# Substitutions in an antibody Fv directed at Gyc89Da

The target was soluble guanylate cyclase 89Da (Gyc89Da) from Drosophila melanogaster.

Target sequence: MYGMLYESVQHYVQEEYGVDIWRKVCHIIDCKHNSFKTHQIYPDKLMPDIAEALSACTGESFDFCMNFFGRCFVRFFSNFGYDKMIRSTGRYFCDFLQSIDNIHLIMRFTYPKMKSPSMQLTNMDDNGAVILYRSSRTGMSKYLIGQMTEVAREFYGLEIKAYVIESQNDISGGTAGPIKLTDGPLTVIVKYRLDFD

Starting Fv, numbered sequentially along each chain: VH: EVQLVESGGGLVQPGGSLRLSCAASGFTFSSYWMHWLRQVPGKGPVWVSRIYSEGTSKTYADSVRGRFTISRDNANNTLFLQMNSLRADDTALYFCARGYKGSWYFDYWGQGTPVTVSS VL: EIVLTQSPVTLSVSPGERVTLSCRASQSVDSYLAWYQQKLGQGPRLLIYGASTRATDIPARFSGSGSETEFTLTISSLQSEDFAVYYCQQYDYWPYTFGQGTKLEIK

Predicted structure:
């Protein structure tokens, strides 16, 4: 993952829990970074590792921490101009949902090594939507729910309830260690239901 | 010495309920995905439900969604399937099975517990 | 959903013979195919995953091959304990499905 994602986590963990909690988290995961470089690639496992350490330091669940990190990234958008990009997709939250894959393509001009998921709006009505998610990454469902919920709230004034209704080849929460018996590359496929208020 | 032992099957009338249990031993139960599958004699197995290692995510086949509930008790190494609103086409031998994270093949299965739904 | 068609449905053979069982997928499943053995009154036993990788403690006489839509399970020298029903299973596309089985019986 690009350092921009980890910059957002560091910023909002320090804001919510203080710099001493962030220092403890870094000690637990043996992280020697004083700051993350926006355009540098860092290991994907670092995100769940930070969430597990923050969970241990604060007593929040791992799933809460991952959701919080998804929300952190959305709040961090204005530092990179993505708030303007999101607003340009249309008046309604479903316009944003239909545009997510195009947004990822635009981001690849700035972040050419980005491994973005495929996100397809498969059903939509007045009460909600269904998103088909495809990725090479596992354990990201709570992070994505945090992102979608925060976008709806901050950009559209919409409260949503997002949850997994089906999943394939995914894990819940952080990685307990290397998955020694995973047999080749598997696409993670998740269906999300979004209920609109 | 991985062992999975199903129980709780039986004869029940349409619209009735049953709760299946699966006692697991010989492995760290909390580290694995657990599944229910069922099999009609003379046919291949059919996947029914999965629960993640921490119990936070649950997945169901379309034919049972809203009627069946999978759950687990990691402290007692037990997997459960609550079956409500049973129908004749739920009649099958029910297996619990172990899966690795990120994998949808099943490396250990129990002996099965029979469920018969008839009037 | 992906249909797996196994052939033959029943195969009568003697111990010591080489046996080849076939599984055909209705569309490509890459190499995401598993093979299981099921004896009467027992749960299935995983033999092969990833089309060709033997599971833990499976004898070397069992081997798998193929990719995409055409897969085979080979038993190089049939033992008396190998008489059972054999199933293939794909895990490439949801919903993941099993074949109808091949029964391997004594001639």
């Amino acid at each position: 993952m690009y350092g921009m994602l980890y910059e957002s986590v560091q910023h909002y963990v320090q804001e919510e829990y203080g710099v001493d909690i962030w220092r403890k988290v870094c000690h637990i995961i043996d992280c020697k970074h004083n700051s993350f470089k926006t355009h540098q690639i860092y290991p994907d496992k670092l995100m769940p590792d930070i969430a597990e350490a923050l969970s241990a330091c604060t007593g929040e669940s791992f799933d809460f921490c991952m959701n919080f990190f998804g929300r952190c990234f959305v709040r961090f958008f204005s530092n990179f101009g993505y708030d303007k990009m999101i607003r340009s997709t249309g008046r309604y939250f479903c316009d944003f949902l239909q545009s997510i894959d195009n947004i990822h393509l635009i981001m690849r001009f700035t972040y050419p090594k980005m491994k973005s998921p495929s996100m397809q709006l498969t059903n939509m009505d007045d009460n909600g939507a269904v998103i088909l998610y495809r990725s090479s990454r596992t354990g990201m469902s709570k992070y994505l729910i945090g992102q979608m919920t925060e976008v709806a709230r901050e950009f559209y004034g919409l409260e949503i309830k997002a949850y997994v209704i089906e999943s394939q080849n995914d894990i819940s929460g952080g990685t307990a260690g290397p998955i020694k018996l995973t047999d080749g590359p598997l696409t993670v496929i998740v269906k999300y239901r979004l209920d609109f208020d | 010495e991985v062992q999975l032992v199903e129980s709780g099957g039986g004869l029940v009338q349409p619209g009735g309920s049953l709760r299946l249990s699966c006692a697991a031993s010989g492995f760290t139960f909390s580290s694995y995905w657990m599944h229910w599958l069922r099999q009609v004699p003379g046919k291949g197995p059919v996947w029914v439900s999965r629960i993640y290692s921490e119990g936070t995510s649950k997945t169901y086949a379309d034919s049972v969604r809203g009627r069946f509930t999978i759950s687990r008790d990691n402290a007692n190494n037990t997997l459960f399937l609550q079956m409500n609103s049973l129908r004749a086409d739920d009649t099958a031998l029910y297996f619990c099975a172990r899966g690795y994270k990120g994998s949808w093949y099943f490396d250990y299965w129990g002996q099965g517990t029979p469920v018969t739904v008839s009037s | 959903e992906i249909v797996l068609t196994q052939s033959p449905v029943t195969l009568s053979v003697s111990p010591g013979e080489r046996v080849t069982l076939s599984c055909r997928a209705s569309q490509s499943v890459d190499s995401y195919l598993a093979w299981y053995q099921q004896k009467l009154g027992q749960g299935p036993r995983l033999l092969i995953y990833g089309a060709s990788t033997r599971a833990t403690d499976i004898p070397a006489r069992f081997s798998g091959s193929g990719s995409e839509t055409e897969f085979t399970l080979t038993i190089s020298s049939l033992q008396s304990e190998d008489f059972a029903v054999y199933y293939c299973q794909q895990y490439d596309y949801w919903p993941y499905t099993f074949g109808q089985g091949t029964k391997l019986e004594i001639k």

All structures and binding changes described here were computed, not observed in experiments.

## 1. Heavy S31R, K58T and G99V

Heavy S31R, K58T and G99V altered each heavy-chain CDR of the starting design, the initial template, which had no reliable pose from which to assign contacts. The substitutions left predicted binding just as poor. The Fv still could not be placed on the target, and the template was kept.

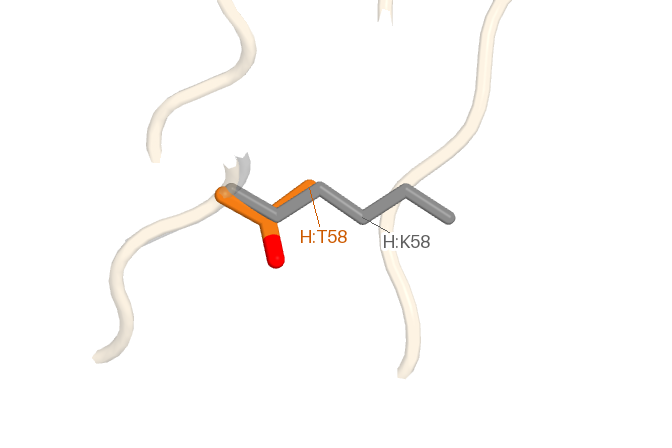
Heavy K58T, with the old binder overlaid on the new pose (old side chain gray, new orange) and no target residue (blue in the close-ups) near enough to draw. Dashes in these pictures mark polar contacts in a single prediction; the text follows the consensus of the predictions, so the two can differ.

## 2. Heavy S31K, E54D and G99V; light G50K

This variant combined heavy S31K, E54D and G99V with light G50K, all at positions without assignable contacts. Modelled recognition of the target remained equally poor. The pose was still uncertain, but the variant nevertheless became the template.

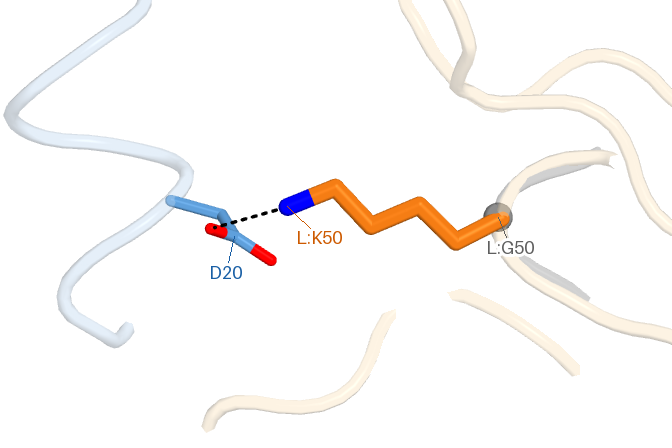
Light G50K near target D20, with the old binder overlaid on the new pose.

## 3. Heavy T59N

Heavy T59N replaced a CDR-H2 threonine, whose contacts were undefined, with asparagine. The variant was predicted to be neither a stronger nor a weaker binder than the template. The amide alone did not establish a credible pose and was not retained.

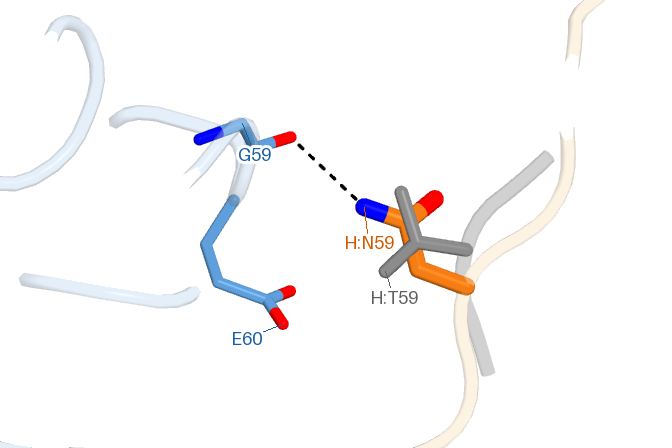
Heavy T59N with target G59 and E60.

## 4. Heavy S57R; light Q89L

Heavy S57R in CDR-H2 was paired with light Q89L in CDR-L3, where neither original residue had an identifiable partner. The pair was a large gain for predicted binding and was carried forward.

The Fv now adopted a defined pose. Heavy R57 formed a salt bridge with target E60, a loop residue, and packed against both it and target F64 on a helix. Light L89 made no stable target contact. Arginine plausibly suited this site by offering charge to the carboxylate and a long side chain to the ring, although an indirect contribution from the leucine could not be excluded.

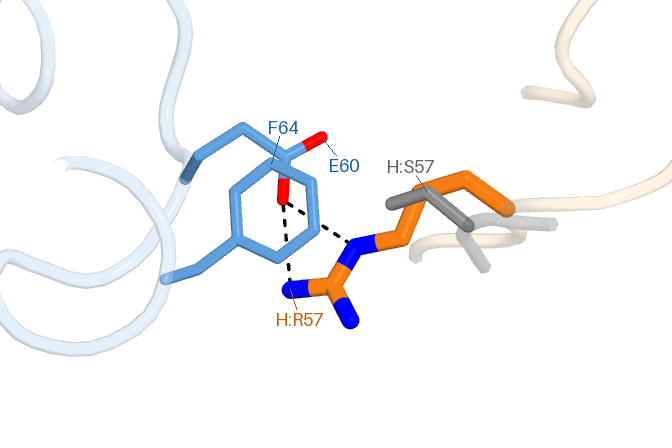
Heavy S57R with target E60 and F64.

## 5. Heavy D54S, T59N and S103H

Heavy D54S and T59N in CDR-H2 accompanied heavy S103H in CDR-H3. Of the original residues, only heavy T59 reached the target, grazing its E60. Predicted affinity increased, and the variant became the template.

Heavy N59 hydrogen-bonded to target E60, while heavy S54 and H103 made no lasting contact. Elsewhere, light K50 gained a salt bridge with target D20. The asparagine had not helped in variant 3, so any benefit probably required an established pose or the accompanying substitutions.

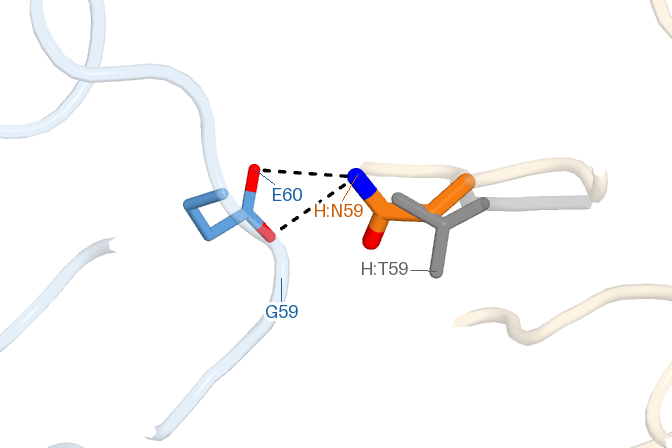
Heavy T59N beside target G59 and E60.

## 6. Heavy N59K; light K50H and W94T

Heavy N59K replaced the asparagine bonded to target E60. Light K50H replaced a CDR-L2 lysine paired with target D20 but close to the like-charged target R23. Light W94T replaced a CDR-L3 tryptophan that lay against target T58 and G59 and shared a backbone hydrogen bond with target A56. The modelled interaction lost strength against the template, which was kept.

Heavy K59 bonded instead to the backbone of target G59, light H50 packed and hydrogen-bonded with target D20, and light T94 kept the tryptophan's partners. The salt bridge from heavy R50 to target E60 disappeared, as did packing of heavy Y52 on target Y17 and heavy K101 on target E16. New contacts from heavy R57 to target Y17 and light D92 to target K24 evidently did not compensate. Disruption around target E60 was a plausible cause, but no substitution was isolated.

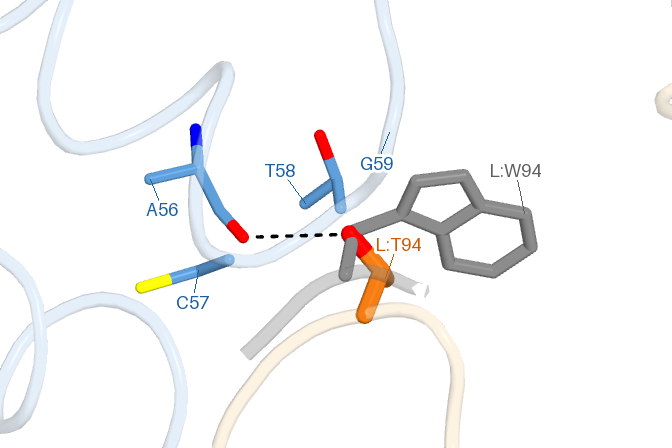
Light W94T with target A56, C57, T58 and G59.

## 7. Heavy K101Y and W104M

Heavy K101Y and W104M both lay in CDR-H3. The lysine had rested against target E16, while the tryptophan had packed against target Y17, I21 and T58 and hydrogen-bonded to the backbone of that tyrosine. The substitutions rendered the Fv far less sticky in the model and were discarded.

No dependable pose remained. Methionine lacks the broad ring and hydrogen-bond donor of tryptophan, suggesting that an anchor had been lost, though heavy Y101 may also have contributed.

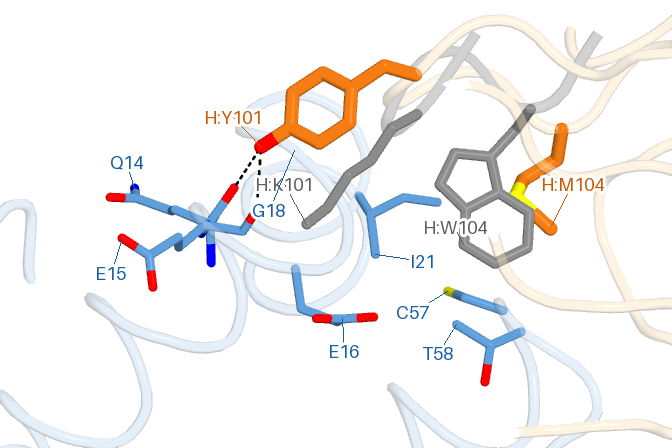
Heavy K101Y and W104M with target residues including E16, I21 and T58.

## 8. Heavy T56H and K58T; light K50G

Heavy T56H and K58T changed CDR-H2 residues without stable target contacts, and light K50G removed the lysine near target D20 and R23. Predicted recognition was essentially intact, and the template stayed unchanged.

None of the new residues engaged the target. However, heavy Y52 gained a hydrogen bond to target Y17, heavy R57 packed against target E60, and light D92 formed a salt bridge with target K24. These contacts, or relief of repulsion from target R23, may have offset the lost bridge to target D20.

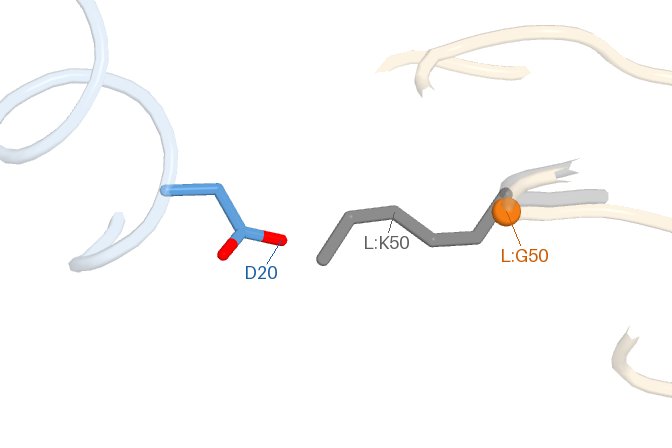
Light K50G with target D20.

## 9. Heavy T56K, K58T and K101P; light Y93F

Heavy T56K, K58T and K101P were combined with light Y93F. Heavy T56 and K58 had lacked target partners, whereas heavy K101 had touched target E16 and light Y93, in CDR-L3, had touched target I28. The variant was the stronger predicted binder and became the template.

Light F93 packed against target A56 as well as I28. The new heavy-chain residues made no persistent contact, and heavy W33 lost its packing on target Y17. Phenylalanine may have better suited the nonpolar helical patch, and proline may have stiffened CDR-H3, but their effects were not separated.

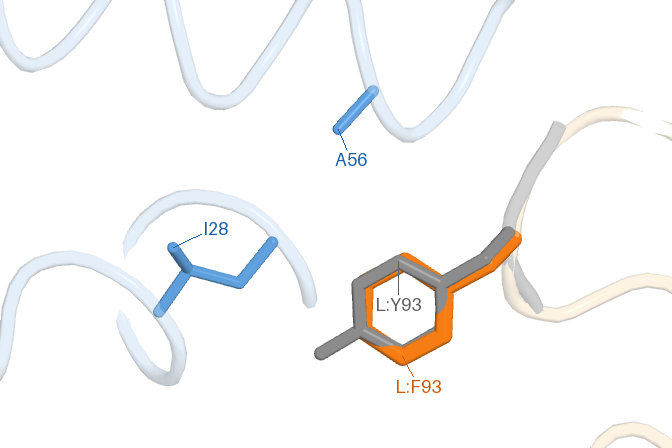
Light Y93F with target I28 and A56.

## 10. Heavy S54D, V99T and P101K

Heavy S54D, V99T and P101K replaced residues that had no consistent target contact. Together they were a slight loss for predicted binding and were not retained.

Heavy K101 again touched target E16, while heavy D54 and T99 found no partner. Heavy W33 regained target Y17, and heavy R57 added a salt bridge to target E16 and a hydrogen bond to target Y17. These added contacts did not explain the decline.

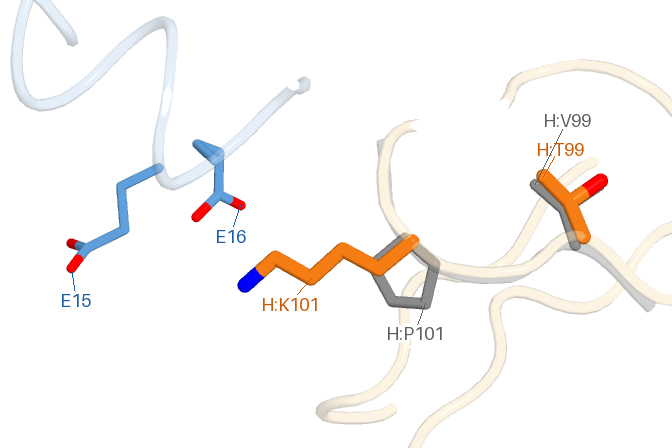
Heavy P101K and V99T with target E15 and E16.

## 11. Heavy P101K; light K50G and L89Q

Heavy P101K and light K50G and L89Q restored starting residues. Of those replaced, only light K50 had engaged the target, pairing with its D20 near R23. Computed affinity decreased, and the template was kept.

Heavy K101 packed against target E16, while light G50 and Q89 made no stable contact. Because light K50G had been tolerated in variant 8, the missing salt bridge was an incomplete explanation. Losing the proline or leucine may have altered loop conformation.

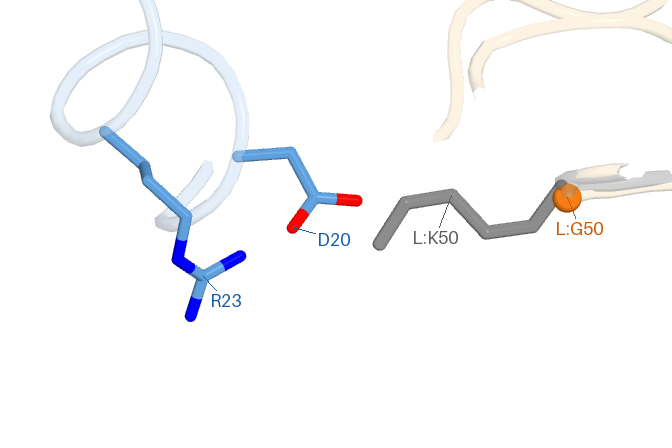
Light K50G with target D20 and R23.

## 12. Heavy P101K; light S31D

Heavy P101K was paired with light S31D in CDR-L1, both at positions lacking steady contacts. The modelled interaction lost a little strength against the template, and the variant was set aside.

Heavy K101 packed against target E16 and hydrogen-bonded to the backbone of target E15. Light D31 did not engage the target, and light K50 lost its bridge to target D20. The added acid may have disturbed that pairing, or removal of the proline may have been responsible for the decline.

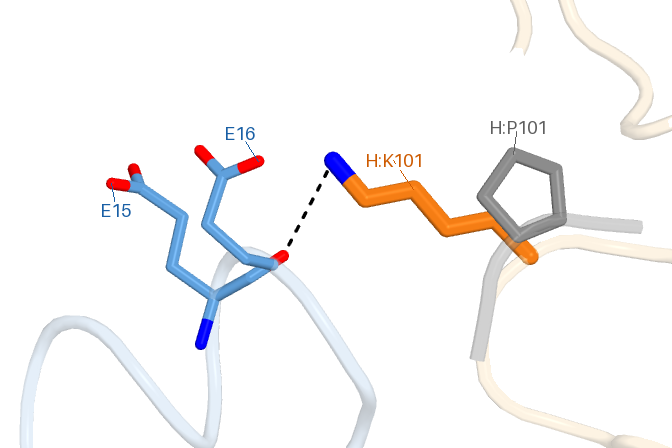
Heavy P101K with target E15 and E16.

## 13. Heavy K31S

Heavy K31S removed a CDR-H1 lysine with no persistent target partner. It rendered the Fv slightly less sticky in the prediction and was not kept. The serine also lacked contacts, leaving no direct explanation, although weaker long-range attraction to the target's acidic residues was possible.

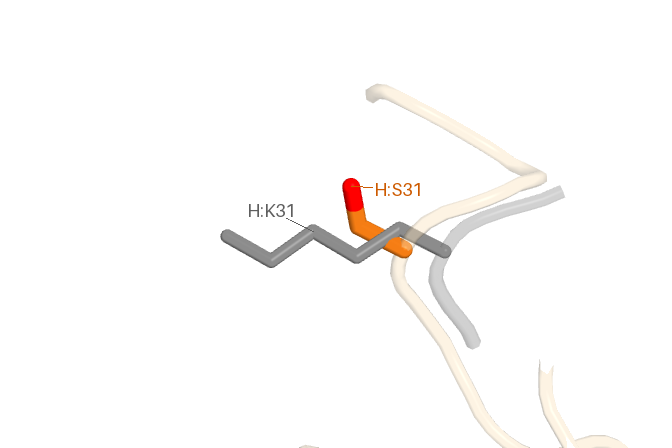
Heavy K31S, with no target residue near enough to draw.

## 14. Heavy V99T

Heavy V99T exchanged a non-contacting CDR-H3 valine for a polar residue of similar shape. Predicted recognition was about the same, and the template was retained. The threonine made no stable target contact, although heavy W33 regained packing on target Y17. This tolerance suggested that the slight loss in variant 10 arose from heavy S54D or P101K.

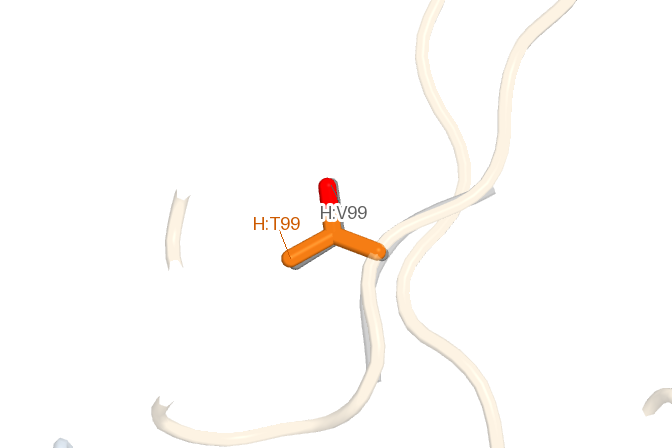
Heavy V99T, with no target residue within drawing range.

## Final design and target preferences

Variant 9 was the best design, with a confidently modelled interface and far better predicted binding than the start. It carried heavy S31K, E54S, T56K, S57R, K58T, T59N, G99V, K101P and S103H, and light G50K, Q89L and Y93F.

Final sequence: VH: EVQLVESGGGLVQPGGSLRLSCAASGFTFSKYWMHWLRQVPGKGPVWVSRIYSSGKRTNYADSVRGRFTISRDNANNTLFLQMNSLRADDTALYFCARVYPGHWYFDYWGQGTPVTVSS VL: EIVLTQSPVTLSVSPGERVTLSCRASQSVDSYLAWYQQKLGQGPRLLIYKASTRATDIPARFSGSGSETEFTLTISSLQSEDFAVYYCLQYDFWPYTFGQGTKLEIK

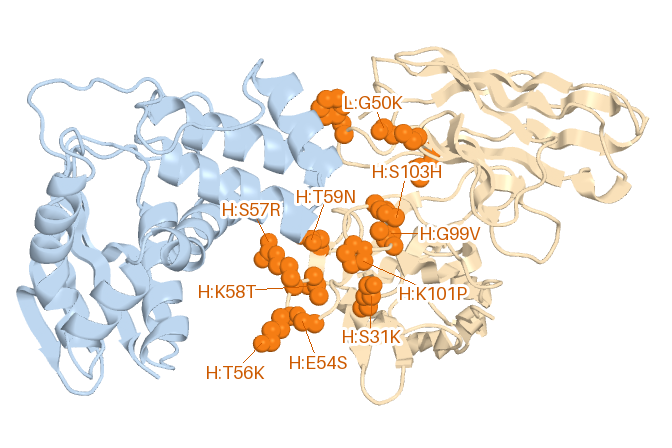
The final complex, with the target pale blue, the binder pale orange and side chains differing from the start as orange spheres.

The predictions favored positive charges and hydrogen-bond donors around target E60: arginines at heavy 50 and 57, supported by heavy Y52 and N59. They also favored aromatic packing, with heavy W104 against target Y17, I21 and T58, light F93 against target I28 and A56, and light W94 against target T58 and G59. Light Y32, K50, Y91 and D92 covered the region of target D20 and K24, and light Y96 bonded to the backbone of target C57. Away from direct contact, lysine was slightly preferred to serine at heavy 31, and heavy 99 accepted valine or threonine.

The predictions argued against smaller residues in place of heavy W104 or light W94, lysine at heavy 59, and a return from proline to lysine at heavy 101, although each was tested only alongside other substitutions.